# Side-chain swaps in a minibinder against an HU family protein

The binder covers a surface that runs from the target's helices, across a phenylalanine-rich sheet, and out along an extended arm bearing arginines and lysines. The target is an HU family DNA-binding protein from Candidatus Midichloriaceae, and the binder is an 88-residue design with two helices. All structures and outcomes here are computed predictions, plausible but untested by experiment.

Target sequence: MNKSDFVDGLSKELGKSKAETARLLDSVLKHVVNTVTQNDELQFIGFGTFKKKDIAERKVRTPKGTVAKVRAQKRISFTVGKEFKRIVNGE

Starting binder: SRRRRRRRREEEEEEEEEEATIATIQALLEQNQQQIIIKAAALIVVAFLMKGRGGGGRESLKKLAKKLLDEFEEAQEQLEKLEELLEP

Structure prediction before any mutation:
């Protein structure tokens, strides 16, 4: 399921246009990324936690034994809370 | 010097192939991370809608959340496998 498919389904649940629903989702995405980038963590108690991990540039050994460079990157992860998983899977 | 130049070219081509492989893995990591973030944001939206719509939530929202959670976990597993390719 991609973003467009999710927006189509969500707009029906909300009784709102696809455009309005897409703006809602985009606003949530932007706010989450900005918050986690600035604060390293964003916790939703009872649902889950976003965390930012900074991965420094490094060199790795390939299977052939050569050394290659991996660029620095920021990685945002999300851990789903146990309570939310229980509700979704049939409380 | 012809043999030397051929060997250097072969070494340079091998290095370029390995760099291209690493770059491909990094691109796949970035694509998978984008999917993880989108799915997680979608889960947040659904979770808040479920809480705001009558305490027990709606069955259609619950089904959507379950599908998103399953897809999120699959993307997470794929991301972890790709990360292992870039570790020692």
């Amino acid at each position: 399921m991609n973003k467009s498919d999710f927006v189509d389904g969500l707009s029906k649940e909300l009784g709102k246009s696809k455009a309005e629903t897409a703006r809602l989702l985009d606003s949530v995405l932007k706010h989450v990324v900005n918050t986690v980038t600035q604060n390293d963590e964003l916790q939703f108690i009872g649902f889950g936690t976003f965390k930012k991990k900074d991965i420094a540039e490094r060199k790795v050994r390939t299977p052939k034994g050569t050394v290659a460079k991996v660029r620095a990157q920021k990685r945002i992860s999300f851990t789903v809370g146990k309570e939310f998983k229980r509700i979704v899977n049939g409380e | 010097s012809r043999r030397r130049r051929r060997r250097r070219r072969e070494e340079e081509e091998e290095e370029e192939e390995e760099e291209a492989t690493i770059a491909t893995i990094q691109a796949l990591l970035e694509q998978n991370q984008q999917q993880i973030i989108i799915k997680a944001a979608a889960l947040i939206v659904v979770a808040f809608l479920m809480k705001g719509r009558g305490g027990g939530g709606r069955e259609s929202l619950k089904k959507l959340a379950k599908k998103l959670l399953d897809e999120f976990e699959e993307a997470q597993e794929q991301l972890e496998k790709l990360e292992e390719l870039l570790e020692p």

Each trial makes one or more swaps in the current lead, the best design so far. Residues belong to the binder unless marked as the target's.

## 1. A42R

A42R, in the first helix, is predicted to raise affinity. Alanine touches only target F6. Arginine keeps that contact, reaches target K3 and hydrogen-bonds to the backbone of target M1, probably because its long chain can carry a donor to the edge of the hydrophobic patch. The swap is carried forward.

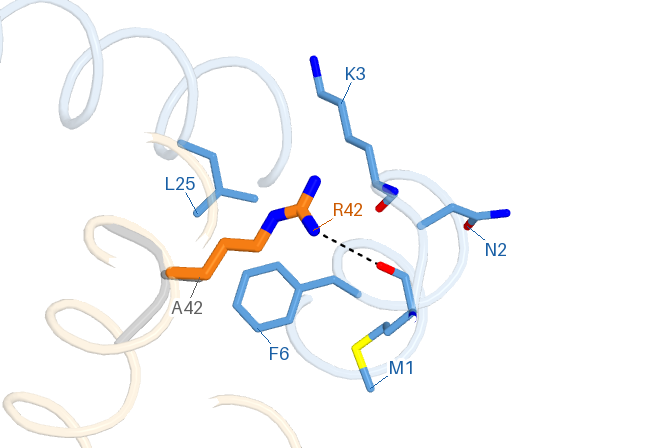
A42R beside target M1, K3 and F6, with the old side chain gray, the new one orange and target residues blue. Only one of the repeated predictions is pictured each time, with dashes for its possible hydrogen bonds; the discussion ignores those that don't recur across predictions.

## 2. Q33F and E83M

Q33F in the first helix with E83M in the second probably means a loss in affinity. Phenylalanine lies against target R75, as glutamine does, but uncharged methionine gives up the salt bridge to that arginine. The backbone hydrogen bond from L86 to target R58 also disappears. Lost charge pairing is a plausible cause, though neither swap is isolated.

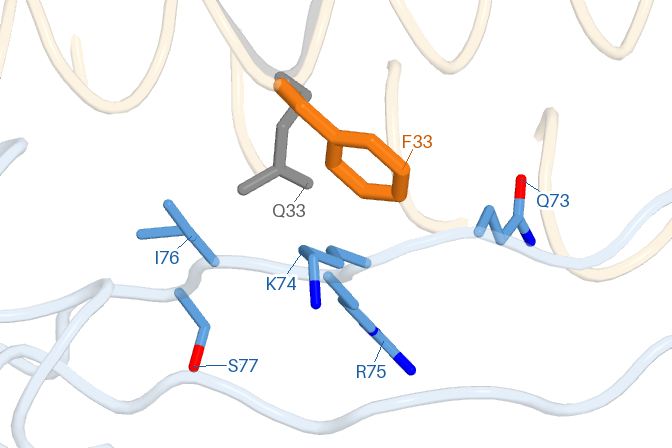
Q33F near target K74, R75 and I76.

## 3. I36P and E83M

Carrying I36P and E83M, the binder is probably far weaker than the current lead. No reliable bound arrangement emerges. I36 has no steady target contact, but it sits within the first helix, which proline would tend to kink. Because the E83M variant of trial 2 still docks, proline is the likelier source of the disruption.

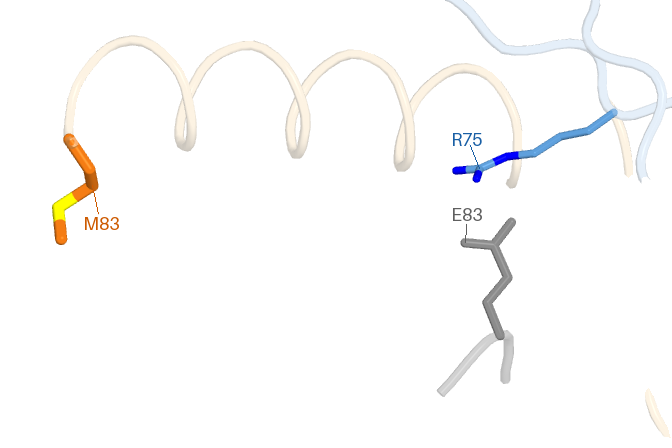
E83M, overlaid on the earlier design's pose, with target R75.

## 4. E18Y and I22W

For E18Y and I22W, both in the first helix, predicted binding is down. Tyrosine stays against target K64 but loses glutamate's hydrogen bonds to target T62 and T66. Tryptophan extends isoleucine's contact with target A68 to target V60, T62 and P63. The added aromatic surface apparently does not make up for the lost polar contacts on the arm.

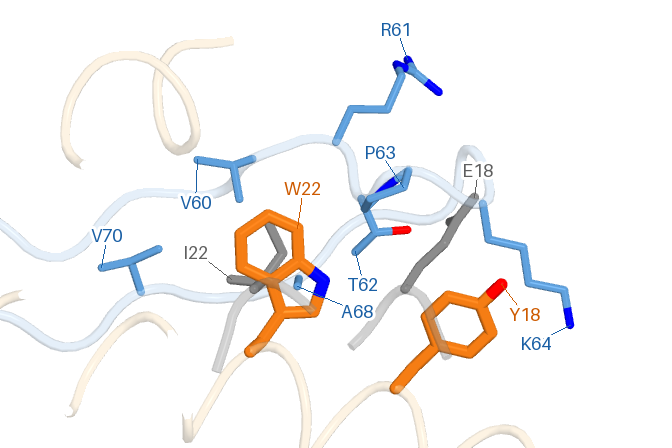
E18Y and I22W among target V60, T62, P63, K64 and A68.

## 5. Q26F and A40M

Q26F and A40M, in the first helix, give a much worse binder in the model. The complex no longer settles convincingly. In the lead, Q26 hydrogen-bonds to the backbone of target R71, which phenylalanine's side chain cannot do, and A40 nestles against target F50 and F78, where methionine may not fit. Either change could be responsible.

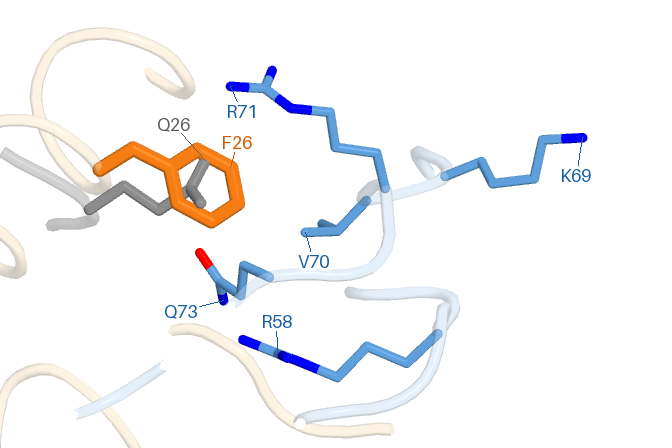
Q26F near target K69, V70 and R71.

## 6. Q76E

Q76E, in the second helix, is expected to leave affinity essentially unchanged. Glutamine only grazes target R75 and F78, and glutamate only grazes the latter, so the new charge appears to find no partner. The lead stays as it is.

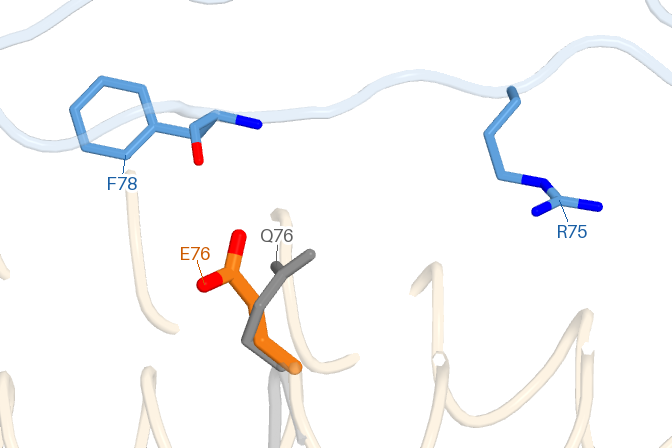
Q76E with target R75 and F78.

## 7. Q33N and G57S

Q33N in the first helix and G57S in the second probably bring a gain in affinity. The shorter asparagine stays against target R75 and adds a hydrogen bond to the backbone of target I76. Serine hydrogen-bonds to target E13, where glycine makes no steady contact. Either small polar group could account for the gain, and both are carried forward.

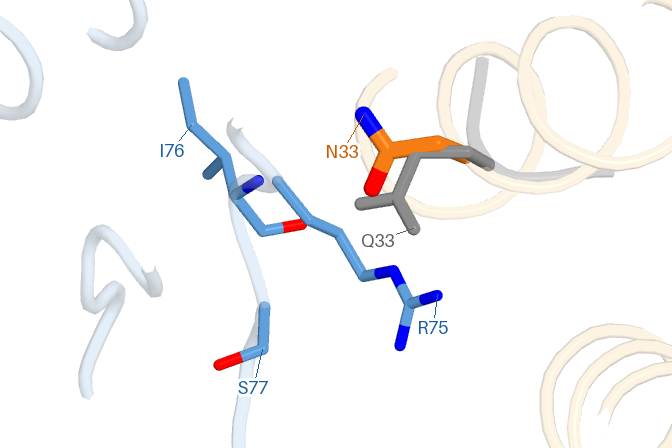
Q33N beside target R75, I76 and S77.

## 8. I44V and Q76E

With I44V in the first helix and Q76E in the second, the binder is probably stronger than the current lead. Valine keeps isoleucine's contacts with target F44 and F78 and also meets target F50, suggesting that the smaller side chain seats better among the rings. Glutamate loses the hydrogen bond that Q76 now makes to the backbone of target F78. Q76E alone is neutral in an earlier lead, so valine is the likelier contributor. Both swaps are kept.

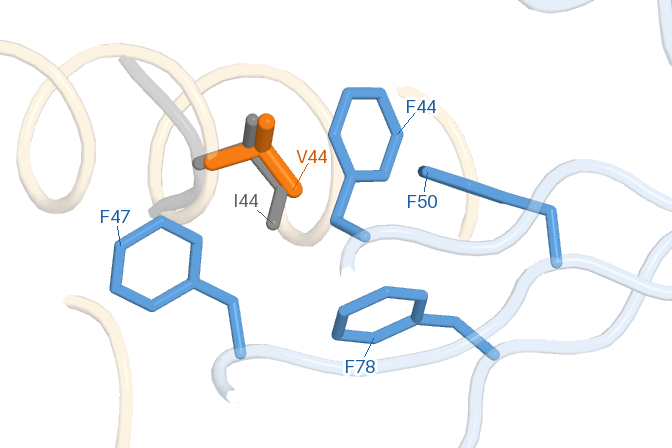
I44V among target F44, F47, F50 and F78.

## 9. I37L

For I37L, in the first helix, the model calls binding down. Isoleucine rests against target I76. Leucine also reaches target L29 and F50, while neighboring I38 loses touch with target L29. The different branching may displace that neighbor, but the contacts do not clearly explain the loss.

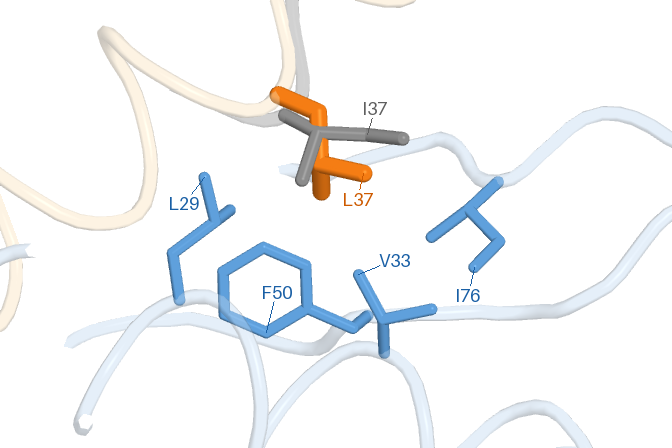
I37L with target L29, V33, F50 and I76.

## 10. I38V and E71R

I38V in the first helix and E71R in the second yield a worse predicted binder. Valine preserves the contact with target L29. Arginine loses glutamate's hydrogen bond to the backbone of target M1 and hardly reaches that residue. An acid plausibly suits the target's amino terminus better, although the smaller valine may also contribute.

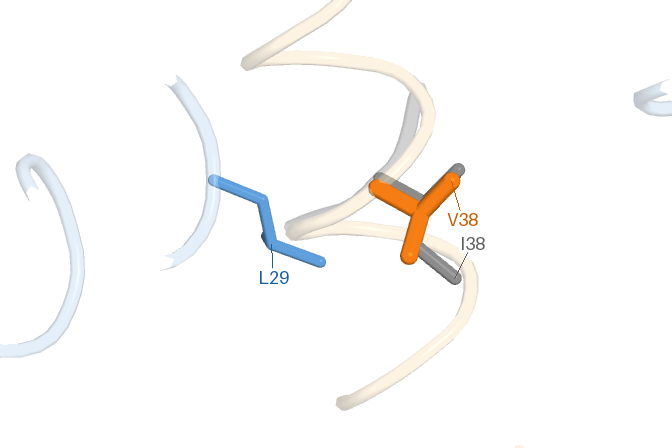
I38V against target L29.

## 11. L64M

L64M, in the second helix, keeps predicted affinity about the same. Methionine retains leucine's contact with target F6 and trades target M1 for target G9. Either hydrophobic side chain seems adequate here, and the lead keeps leucine.

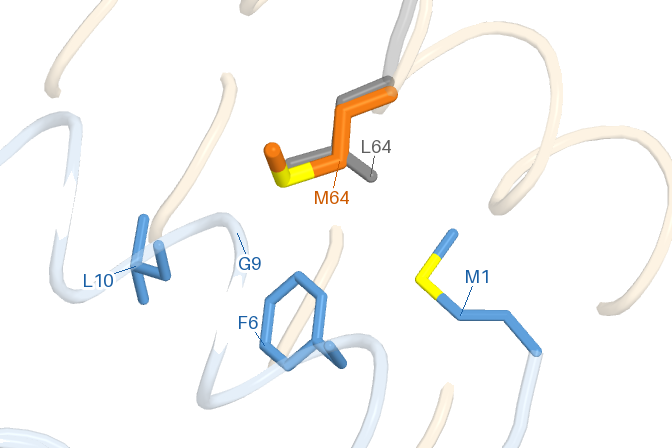
L64M near target M1, F6, G9 and L10.

## 12. L43S

L43S, in the first helix, probably causes a large loss in affinity. Leucine sits against target F84, and with serine the model finds no dependable binding mode. A small polar group likely leaves this aromatic surface poorly covered, which suggests that L43 anchors the interface.

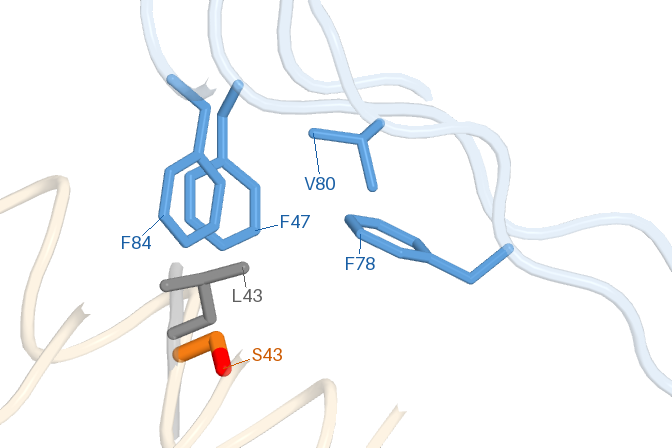
L43S facing target F47, F78, V80 and F84.

## 13. V45A and E71R

Carrying V45A in the first helix and E71R in the second, the binder is probably much weaker. Its placement on the target becomes uncertain. In the lead, V45 contacts target L25 and V28, and E71 bonds to the backbone of target M1. The E71R variant of trial 10 still docks, so lost hydrophobic bulk at position 45 is the stronger suspect, perhaps compounded by the charge reversal.

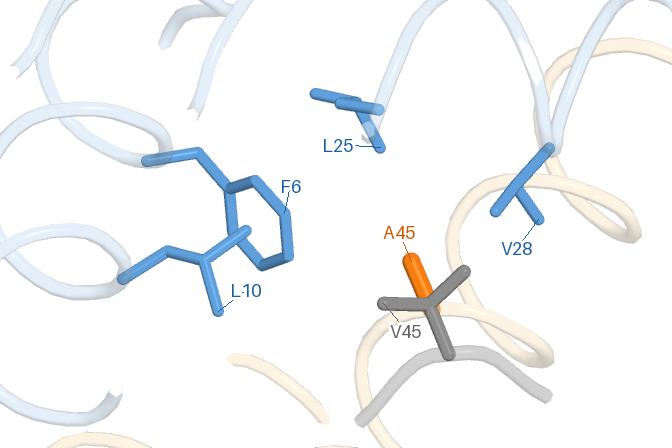
V45A with target F6, L10, L25 and V28.

## 14. F48M

For F48M, in the first helix, predicted binding is flat. Phenylalanine has no steady target contact, whereas flexible methionine reaches target F44. The added contact brings no evident benefit, and the swap is not kept.

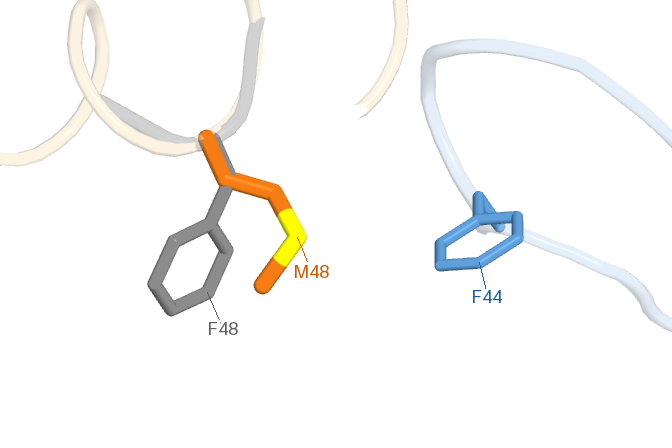
F48M beside target F44.

## 15. N33S and K62S

N33S in the first helix and K62S in the second make a worse binder by prediction. S33 hydrogen-bonds to target R75 but loses asparagine's bond to the backbone of target I76. S62 only brushes target I87 and V88, where lysine bonds to the backbone of the former and leans on the latter. Serine may be too short at either site.

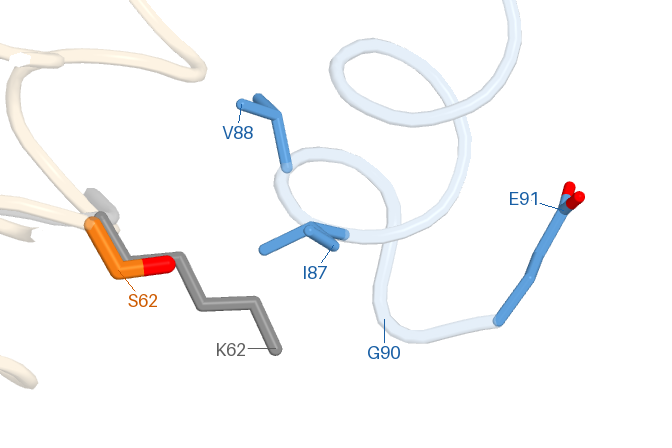
K62S near target I87, V88, G90 and E91.

## 16. L86H

L86H, in the binder's C-terminal tail, is predicted to lower affinity. Leucine lies against target R58 and V60. Histidine keeps the valine contact and gains a backbone hydrogen bond with target R61, but leaves the arginine at target position 58. E17 also loses target T62 and P63, so the more polar ring may shift how the arm sits.

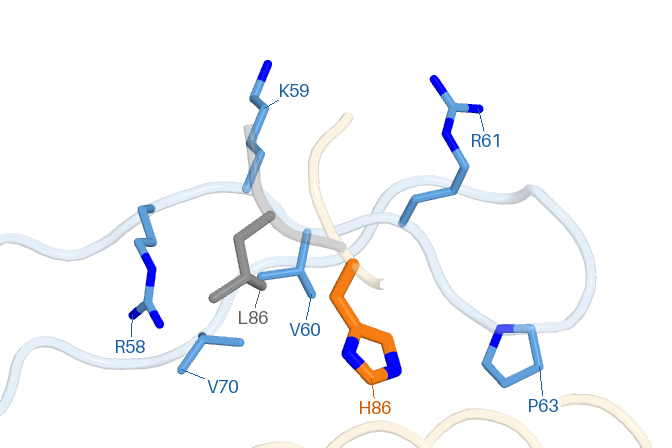
L86H with target R58, V60 and R61.

## The final design and what the target wants

The best design is the lead from trial 8, carrying A42R, Q33N, G57S, I44V and Q76E. It is predicted to bind far better than the start, with a confidently modelled interface.

Final binder: SRRRRRRRREEEEEEEEEEATIATIQALLEQNNQQIIIKAARLVVVAFLMKGRGGGSRESLKKLAKKLLDEFEEAEEQLEKLEELLEP

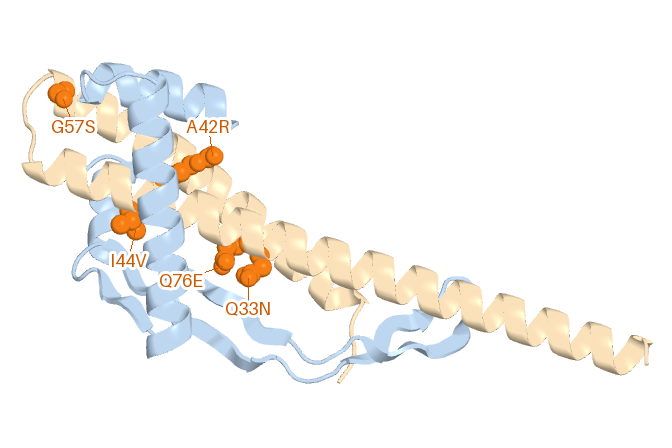
The final complex, with the target pale blue, the binder pale orange and side chains that differ from the start as orange spheres.

The predictions favor a closely fitted hydrophobic center on the first helix: L43 against target F84, V45 against target L25 and V28, I37 against target I76, and compact A40 and V44 against the sheet's phenylalanines. In the tail, leucine is preferred to histidine at position 86, while positions 48 and 64 tolerate methionine.

Around that center, the predictions favor long or polar side chains that reach a partner: R42 by target F6, N33 and K62 at the target's backbone, S57 at target E13, and acids at positions 18, 71 and 83 facing target T66, M1 and R75 respectively. Most of these polar preferences rest on paired swaps and are less certain. The changes to avoid appear to be proline within the first helix, shrinking L43 or V45, and trading hydrogen bonds or salt bridges for bulk, since more contact alone does not reliably improve predicted binding.